# Editing a minibinder against a stress-response A/B barrel protein

The target is a stress-response A/B barrel domain-containing protein from Micrococcales.

Target sequence: MIRHVVMFQLTAAADSERAADISQMQERLGSLVGVVPGLKSMSLKPDLGLVEGHWDVVLVSEHDDNAALEAYQAHPAHLEVSAFIKSVTSSDRVAVDYEL

Starting minibinder, 94 residues: GWLVFPPEAERARERVARLLREAVREAGLEGVRIAVRLDAEYDGREPPKVRVVLESRDARASAQMDLRVVEEEEDEAVRESLRRLIRFFRRFNR

The two are predicted to dock like this:
Amino acid sequence: MIRHVVMFQLTAAADSERAADISQMQERLGSLVGVVPGLKSMSLKPDLGLVEGHWDVVLVSEHDDNAALEAYQAHPAHLEVSAFIKSVTSSDRVAVDYEL
Amino acid sequence: GWLVFPPEAERARERVARLLREAVREAGLEGVRIAVRLDAEYDGREPPKVRVVLESRDARASAQMDLRVVEEEEDEAVRESLRRLIRFFRRFNR
Repeated sequence: MIRHVVMFQLTAAADSERAADISQMQERLGSLVGVVPGLKSMSLKPDLGLVEGHWDVVLVSEHDDNAALEAYQAHPAHLEVSAFIKSVTSSDRVAVDYEL
Repeated sequence: GWLVFPPEAERARERVARLLREAVREAGLEGVRIAVRLDAEYDGREPPKVRVVLESRDARASAQMDLRVVEEEEDEAVRESLRRLIRFFRRFNR
């Protein structure tokens, strides 16, 4: 099993817009579970906002294996969600994939 | 497509690749594949992005950086960013 972790920065400045964007990211990402083969879990969580320089949100997903992760990244449903995420986040990001 | 990257983009990619190789040597990493790539989805509207990848049997880490930011930073600042990525990667690679 592989865990996929990605950190993003939001582009919106106002707290209400940031919260709405997070809620949309959570809903859209969560909808992929049960649709994308081999996707076992998905979460998106905001940073506590207590330390300057931290990323704004973190995505954590779990996949059967690397082939399942690759298929997830290419899946049409994920591509639609990815497009939304790009519309509300900066291009900066950091990611790690590791075995459980 | 047939869009040509700005000439400075390849120079930035090569610079980051050199600095990454130095940082990997400095850290003593073994069995790690590295790659530095320009963004394949470059459309000419936004600055191209530089993507750094570290991969082993146990883990894969990546970071994406805006090319303009890379060009404006001194080598030591870029090295420090790459060291942070390496330290992050090491937590998952044994």

The site centres on the target strand from Arg93 to Glu99, with loop residues Ser91 and Asp92 leading into it and helix residues Asn66, Leu69 and Lys86 nearby. The binder's third strand pairs with this strand through backbone hydrogen bonds, while its third helix covers the target's Val94, Val96 and Tyr98.

Every structure and binding change described here is computed rather than measured. Each round makes one edit to the template, meaning the best design so far.

## The edges of the site

Q: In round 1, is E41D likely to improve, impair or maintain binding?

A: It likely maintains it. Glu41, in a binder loop, forms a salt bridge with the target's Lys86, and the shorter aspartate does the same. Either acid appears able to reach the lysine. The starting design stays as the template.

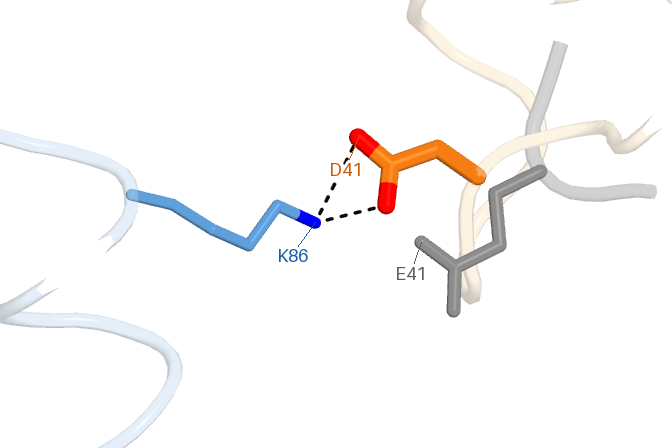
E41D beside target Lys86, with the old side chain in gray, the new one in orange and the target residue in blue. These views use one predicted model apiece and draw its polar contacts as dashes; a bond that most other predictions lack is treated as absent in the text.

Q: What is the expected outcome of A59R in round 2?

A: Binding is likely much impaired relative to the template. Ala59, on the binder's third strand, only grazes the target's Asp97 and Tyr98. With arginine there, the binder cannot be placed reliably. A positive charge near Asp97 might look attractive, but there may be too little room for so long a side chain.

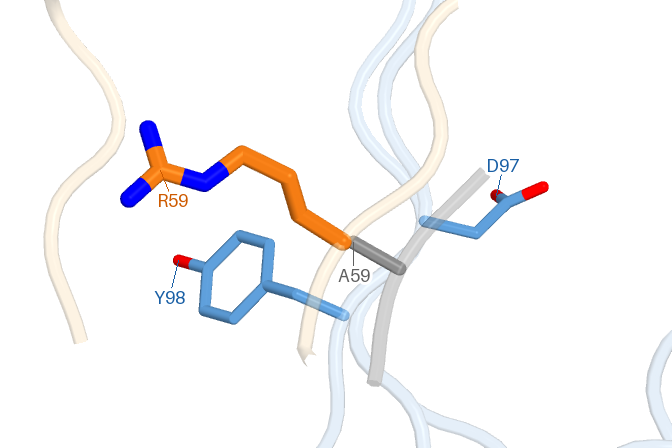
A59R with target Asp97 and Tyr98.

Q: Round 3 tries A59M: good idea or bad idea for binding?

A: Bad idea; predicted binding drops, though less than with arginine. Alanine's light contact with target Asp97 and Tyr98 again gives way to an uncertain placement. Since methionine is uncharged, size is the likelier shared problem, and Ala59 stays.

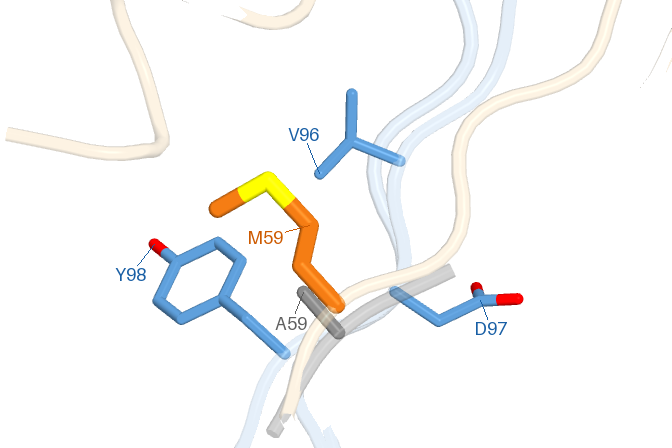
A59M with target Val96, Asp97 and Tyr98.

Q: Is S81R, in round 4, an upgrade over the template?

A: Yes, it is a predicted upgrade. Ser81, on the binder's third helix, has no consistent contact with the target, whereas arginine just reaches the target's Asp92. Attraction between opposite charges plausibly helps, although no salt bridge is seen in this variant. S81R joins the template.

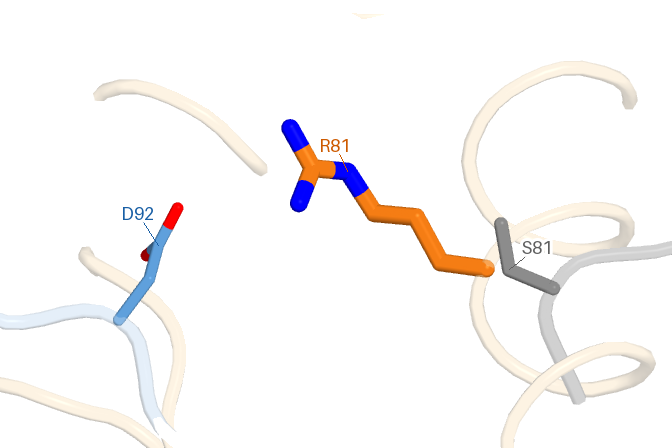
S81R with target Asp92.

## Around the target's Val96

Q: How does F92L, in round 5, affect the thermodynamic favourability of binding?

A: It is predicted to fall sharply. Phe92, on the binder's third helix, rests against the target's Val96 and Tyr98, and with leucine no dependable arrangement of the complex emerges. Leucine is also hydrophobic, but probably cannot cover this patch as a broad, flat ring does. Phe92 stays.

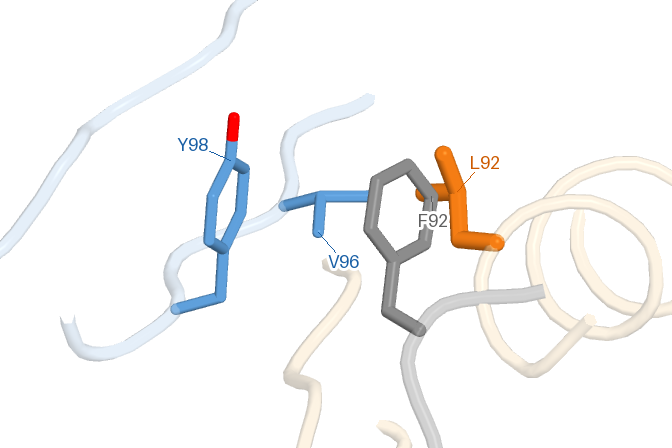
F92L with target Val96 and Tyr98.

Q: Should A61D, in round 6, improve, impair or maintain binding?

A: It likely impairs it severely. Ala61, on the binder's third strand, sits against the target's Val96, and the aspartate variant has no well-defined position on the target. Burying a charge against valine would cost it its surrounding water with little in return, which may explain the loss. The edit is dropped.

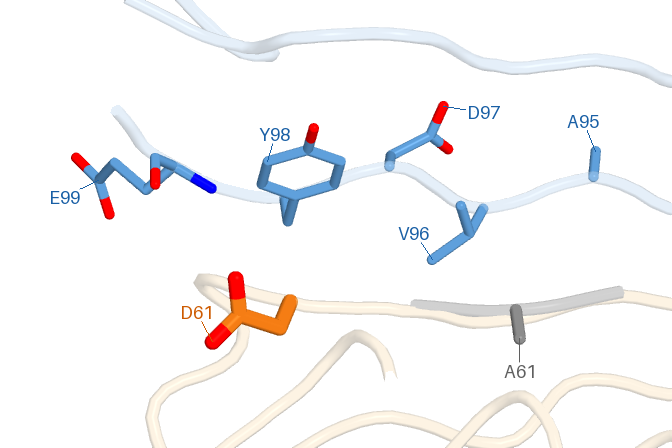
A61D, laid onto the template's pose, with target Ala95, Val96, Asp97, Tyr98 and Glu99.

## The strand pairing and its flanks

Q: How is K49T, in round 7, expected to compare with the template?

A: Binding is likely much improved. Lys49, on the binder's second strand, lies against the target's Ser91, while threonine only brushes it. Reduced contact does not itself explain so large a gain. Threonine generally suits strands, and removing the long lysine may relieve crowding by the target's loop. The template now carries S81R and K49T.

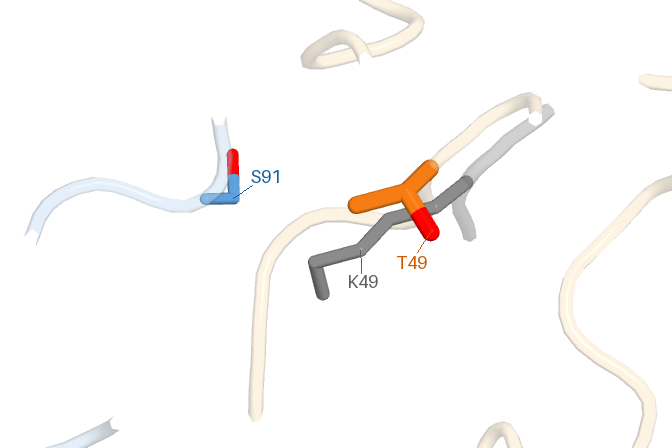
K49T with target Ser91.

Q: Round 8 brings R60D: good idea or bad idea?

A: Bad idea; computed binding drops steeply. Arg60, on the binder's third strand, hydrogen-bonds to the target's Asn66. It also lies along the target's Asp97, pairing with its backbone and forming a salt bridge with its side chain. Aspartate leaves the binding mode unresolved, probably because it falls short of Asn66 and repels Asp97. Arg60 is kept.

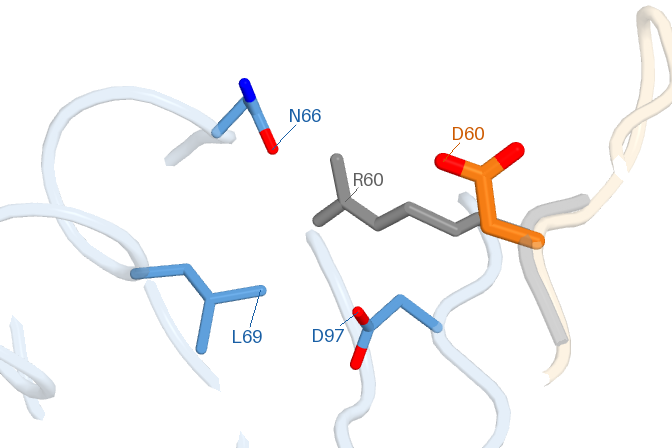
R60D with target Asn66, Leu69 and Asp97.

Q: Is round 9's D66L an upgrade for binding?

A: No, it is a large predicted downgrade. Asp66, on the binder's third strand, uses its backbone to hydrogen-bond to the target's Asp92. Leucine loses that bond and leans on the target's Ser91 instead. The hydrophobic side chain may shift the strand beside this polar loop, so that even a backbone bond is affected. The template is unchanged.

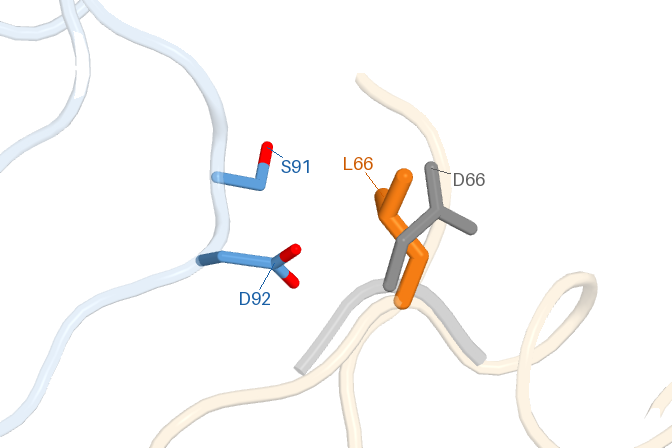
D66L with target Ser91 and Asp92.

Q: What does Q64F, in round 10, do to the favourability of binding?

A: It goes far down in the prediction. Gln64, on the binder's third strand, pairs backbones with the target's Arg93 and nestles against it, while its side chain hydrogen-bonds to the backbone of target Ser91. Phenylalanine keeps the Arg93 contacts but cannot make the Ser91 bond. That loss, perhaps worsened by the ring's bulk, is the likely cause. Gln64 stays.

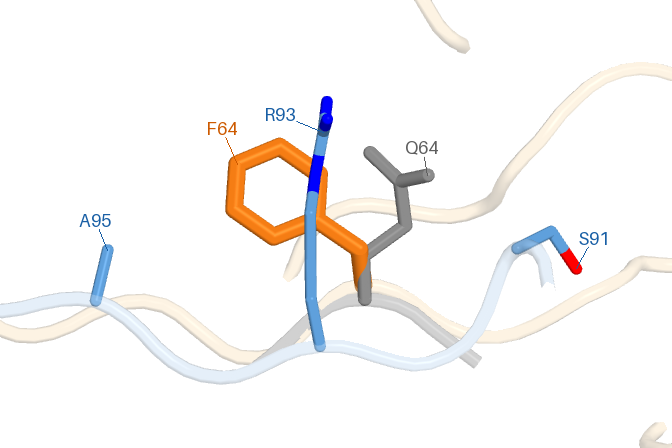
Q64F with target Ser91, Arg93 and Ala95.

Q: In round 11, would D66S improve, impair or maintain binding?

A: It likely impairs it, though less than leucine does. Serine preserves the backbone hydrogen bond to the target's Asp92, but the binder's Gln64 loses its bond to target Ser91. Both replacements suggest that the binder's Asp66 helps hold this stretch in position against the loop, and it is retained.

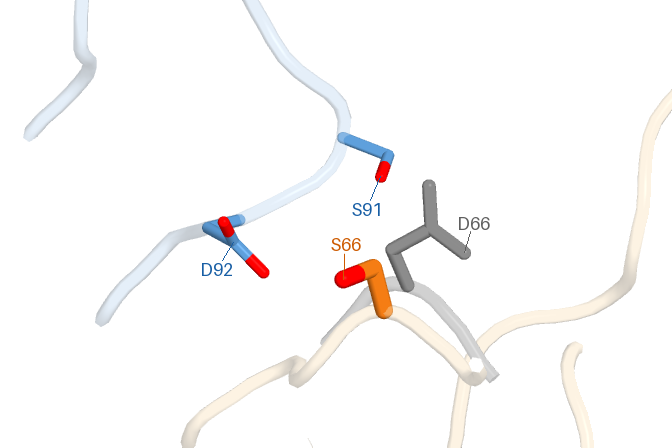
D66S with target Ser91 and Asp92.

## The binder's third helix and third strand

Q: Round 12 repeats F92L, now with K49T in the template; what is the expected outcome?

A: Binding is again likely much impaired. Without the binder's ring against target Val96 and Tyr98, the placement becomes unreliable. Whatever Thr49 contributes elsewhere, it does not appear to compensate, and the edit is set aside.

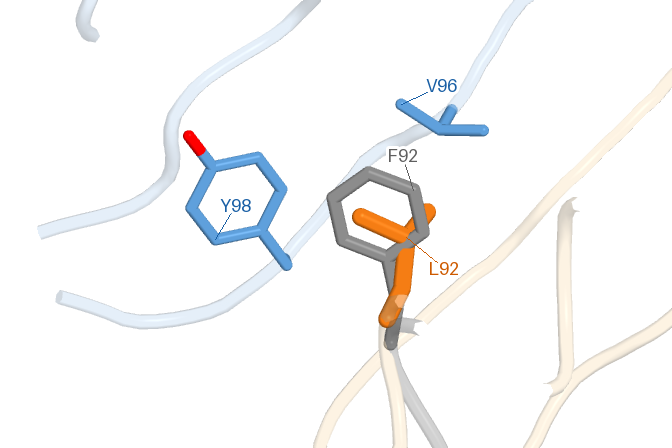
F92L in the Thr49 template, with target Val96 and Tyr98.

Q: Is Q64S, in round 13, a good or a bad idea for binding?

A: A bad one; modelled affinity drops. Serine keeps the backbone pairing with the target's Arg93, but loses both the packing against that residue and the hydrogen bond to target Ser91. It is polar but presumably too short to stand in for glutamine, which remains.

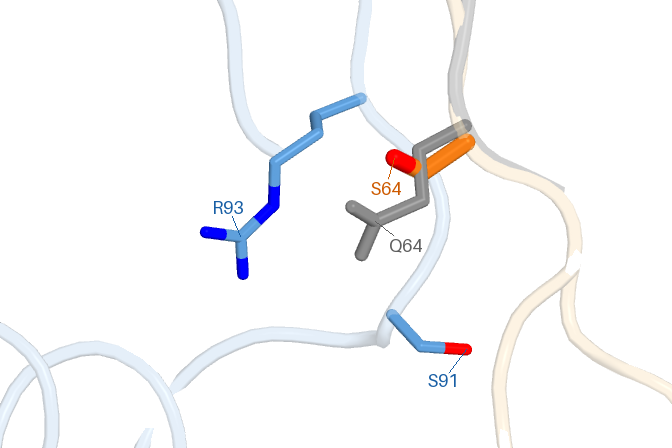
Q64S with target Ser91 and Arg93.

Q: Does F92I, in round 14, upgrade the template?

A: No, it is expected to be a large downgrade. Where the binder's Phe92 covers target Val96 and Tyr98, isoleucine yields no trustworthy model of the complex. Like leucine, it suggests that hydrophobicity alone is insufficient and that size or shape matters. The template keeps its ring.

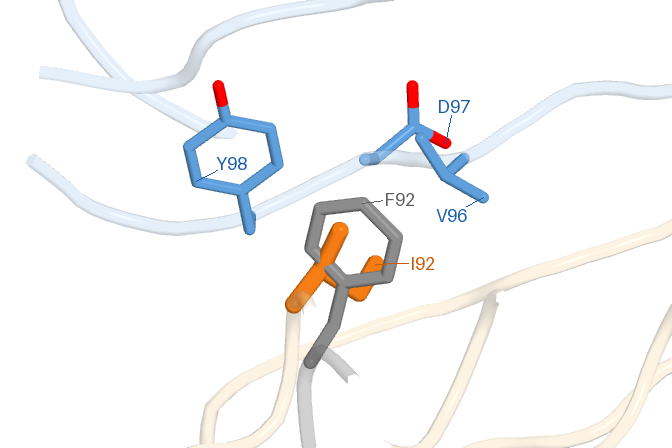
F92I with target Val96, Asp97 and Tyr98.

Q: How is the favourability of binding affected by R60M in round 15?

A: It is computed to go down greatly. Methionine retains much of arginine's length, but offers neither the charge for target Asp97 nor a hydrogen-bond donor for target Asn66, and the binder's position becomes uncertain. So repulsion is probably not the whole story for R60D: arginine's charged tip itself seems to be needed. Arg60 stays.

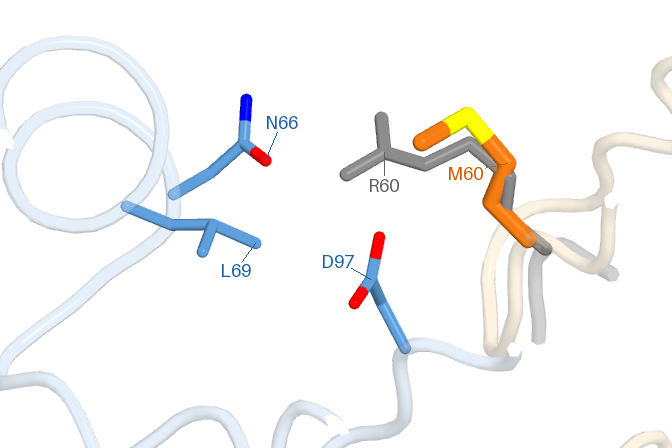
R60M with target Asn66, Leu69 and Asp97.

Q: Is F92H, in round 16, likely to improve, impair or maintain binding?

A: It likely impairs it badly. Histidine offers a flat ring in place of the one lying on target Val96 and Tyr98, yet the binder finds no convincing fit. This ring is smaller and more polar, which probably suits the hydrophobic patch poorly. Phe92 is retained.

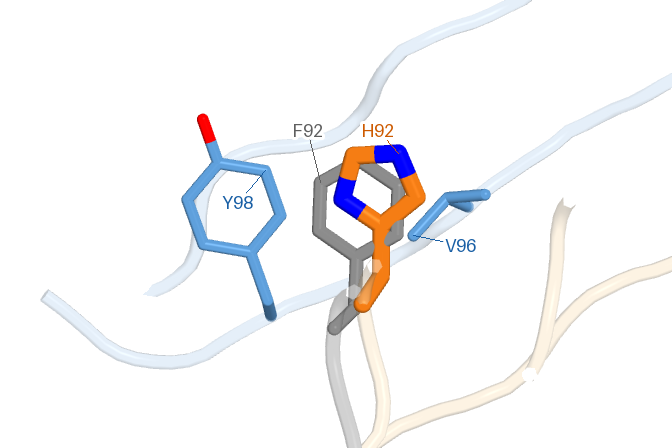
F92H with target Val96 and Tyr98.

Q: What binding outcome is expected for Q64I in round 17?

A: It is likely impaired relative to the template. Isoleucine keeps both the backbone pairing and the packing with the target's Arg93, but gives up the hydrogen bond to target Ser91. Phenylalanine, serine and isoleucine all share that loss, which points to glutamine's amide as the useful feature. The edit is not kept.

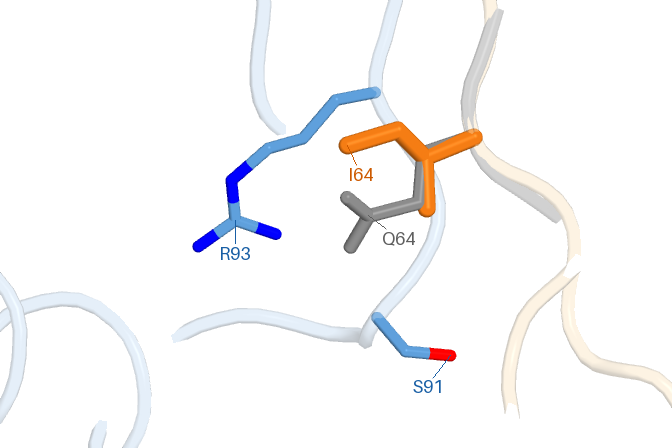
Q64I with target Ser91 and Arg93.

Q: Round 18 tries A63L: good idea or bad idea for binding?

A: Good idea; predicted affinity rises. Ala63, on the binder's third strand, makes only glancing contact with the target's Arg93 and Val94, and so does leucine. The visible change lies elsewhere, as the binder's Arg81 now forms a salt bridge with the target's Asp92. The larger side chain may adjust how the binder's strand and helix sit together, though the contacts do not establish this. A63L joins the template.

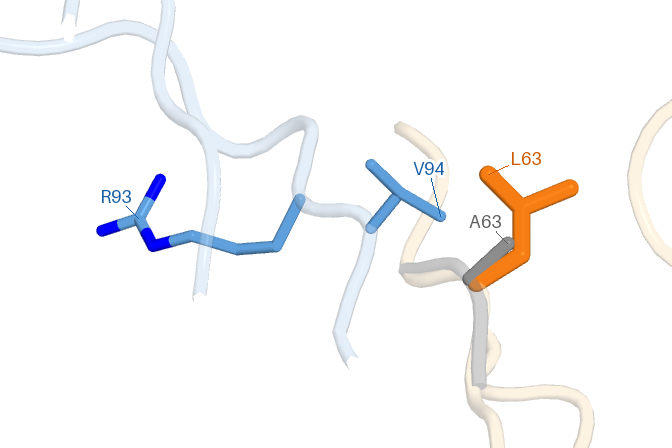
A63L with target Arg93 and Val94.

## The whole interface

The best design overall combines K49T, A63L and S81R. It is predicted to bind far better than the start, and its interface is modelled with confidence.

Final sequence: GWLVFPPEAERARERVARLLREAVREAGLEGVRIAVRLDAEYDGREPPTVRVVLESRDARASLQMDLRVVEEEEDEAVRERLRRLIRFFRRFNR

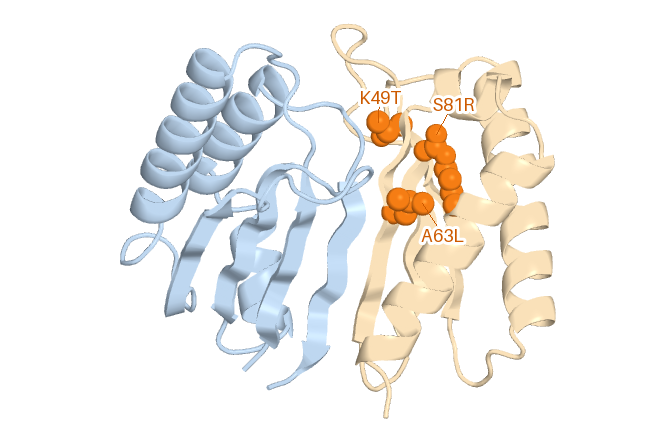
The final complex, with the target in pale blue, the binder in pale orange and the side chains changed by K49T, A63L and S81R as orange spheres.

Q: What does this target want from a binder?

A: The predictions favour a strand that pairs with the target's own, with binder Arg60, Ser62 and Gln64 bonded to the backbones of target Asp97, Ala95 and Arg93. Long polar side chains secure the ends: arginine at binder position 60 for target Asp97 and Asn66, and glutamine at 64 for the backbone of target Ser91. Aspartate at binder position 66 appears to support this arrangement.

Over the target's Val94, Val96 and Tyr98, they favour hydrophobic cover from the binder's Ala61, Phe88 and Phe92, although Phe88 is never varied. They also prefer threonine to lysine at binder position 49, leucine to alanine at 63, and an arginine at 81 within reach of target Asp92. The contact with target Lys86 looks more forgiving: either acid serves at binder position 41, and the binder's Glu46 supplies the salt bridge in the final design.

On the binder, the predictions argue against long side chains at 59, an acid at 61, removing the positive charge at 60 or the amide at 64, leucine or serine at 66, and aliphatic or more polar substitutes for the ring of Phe92.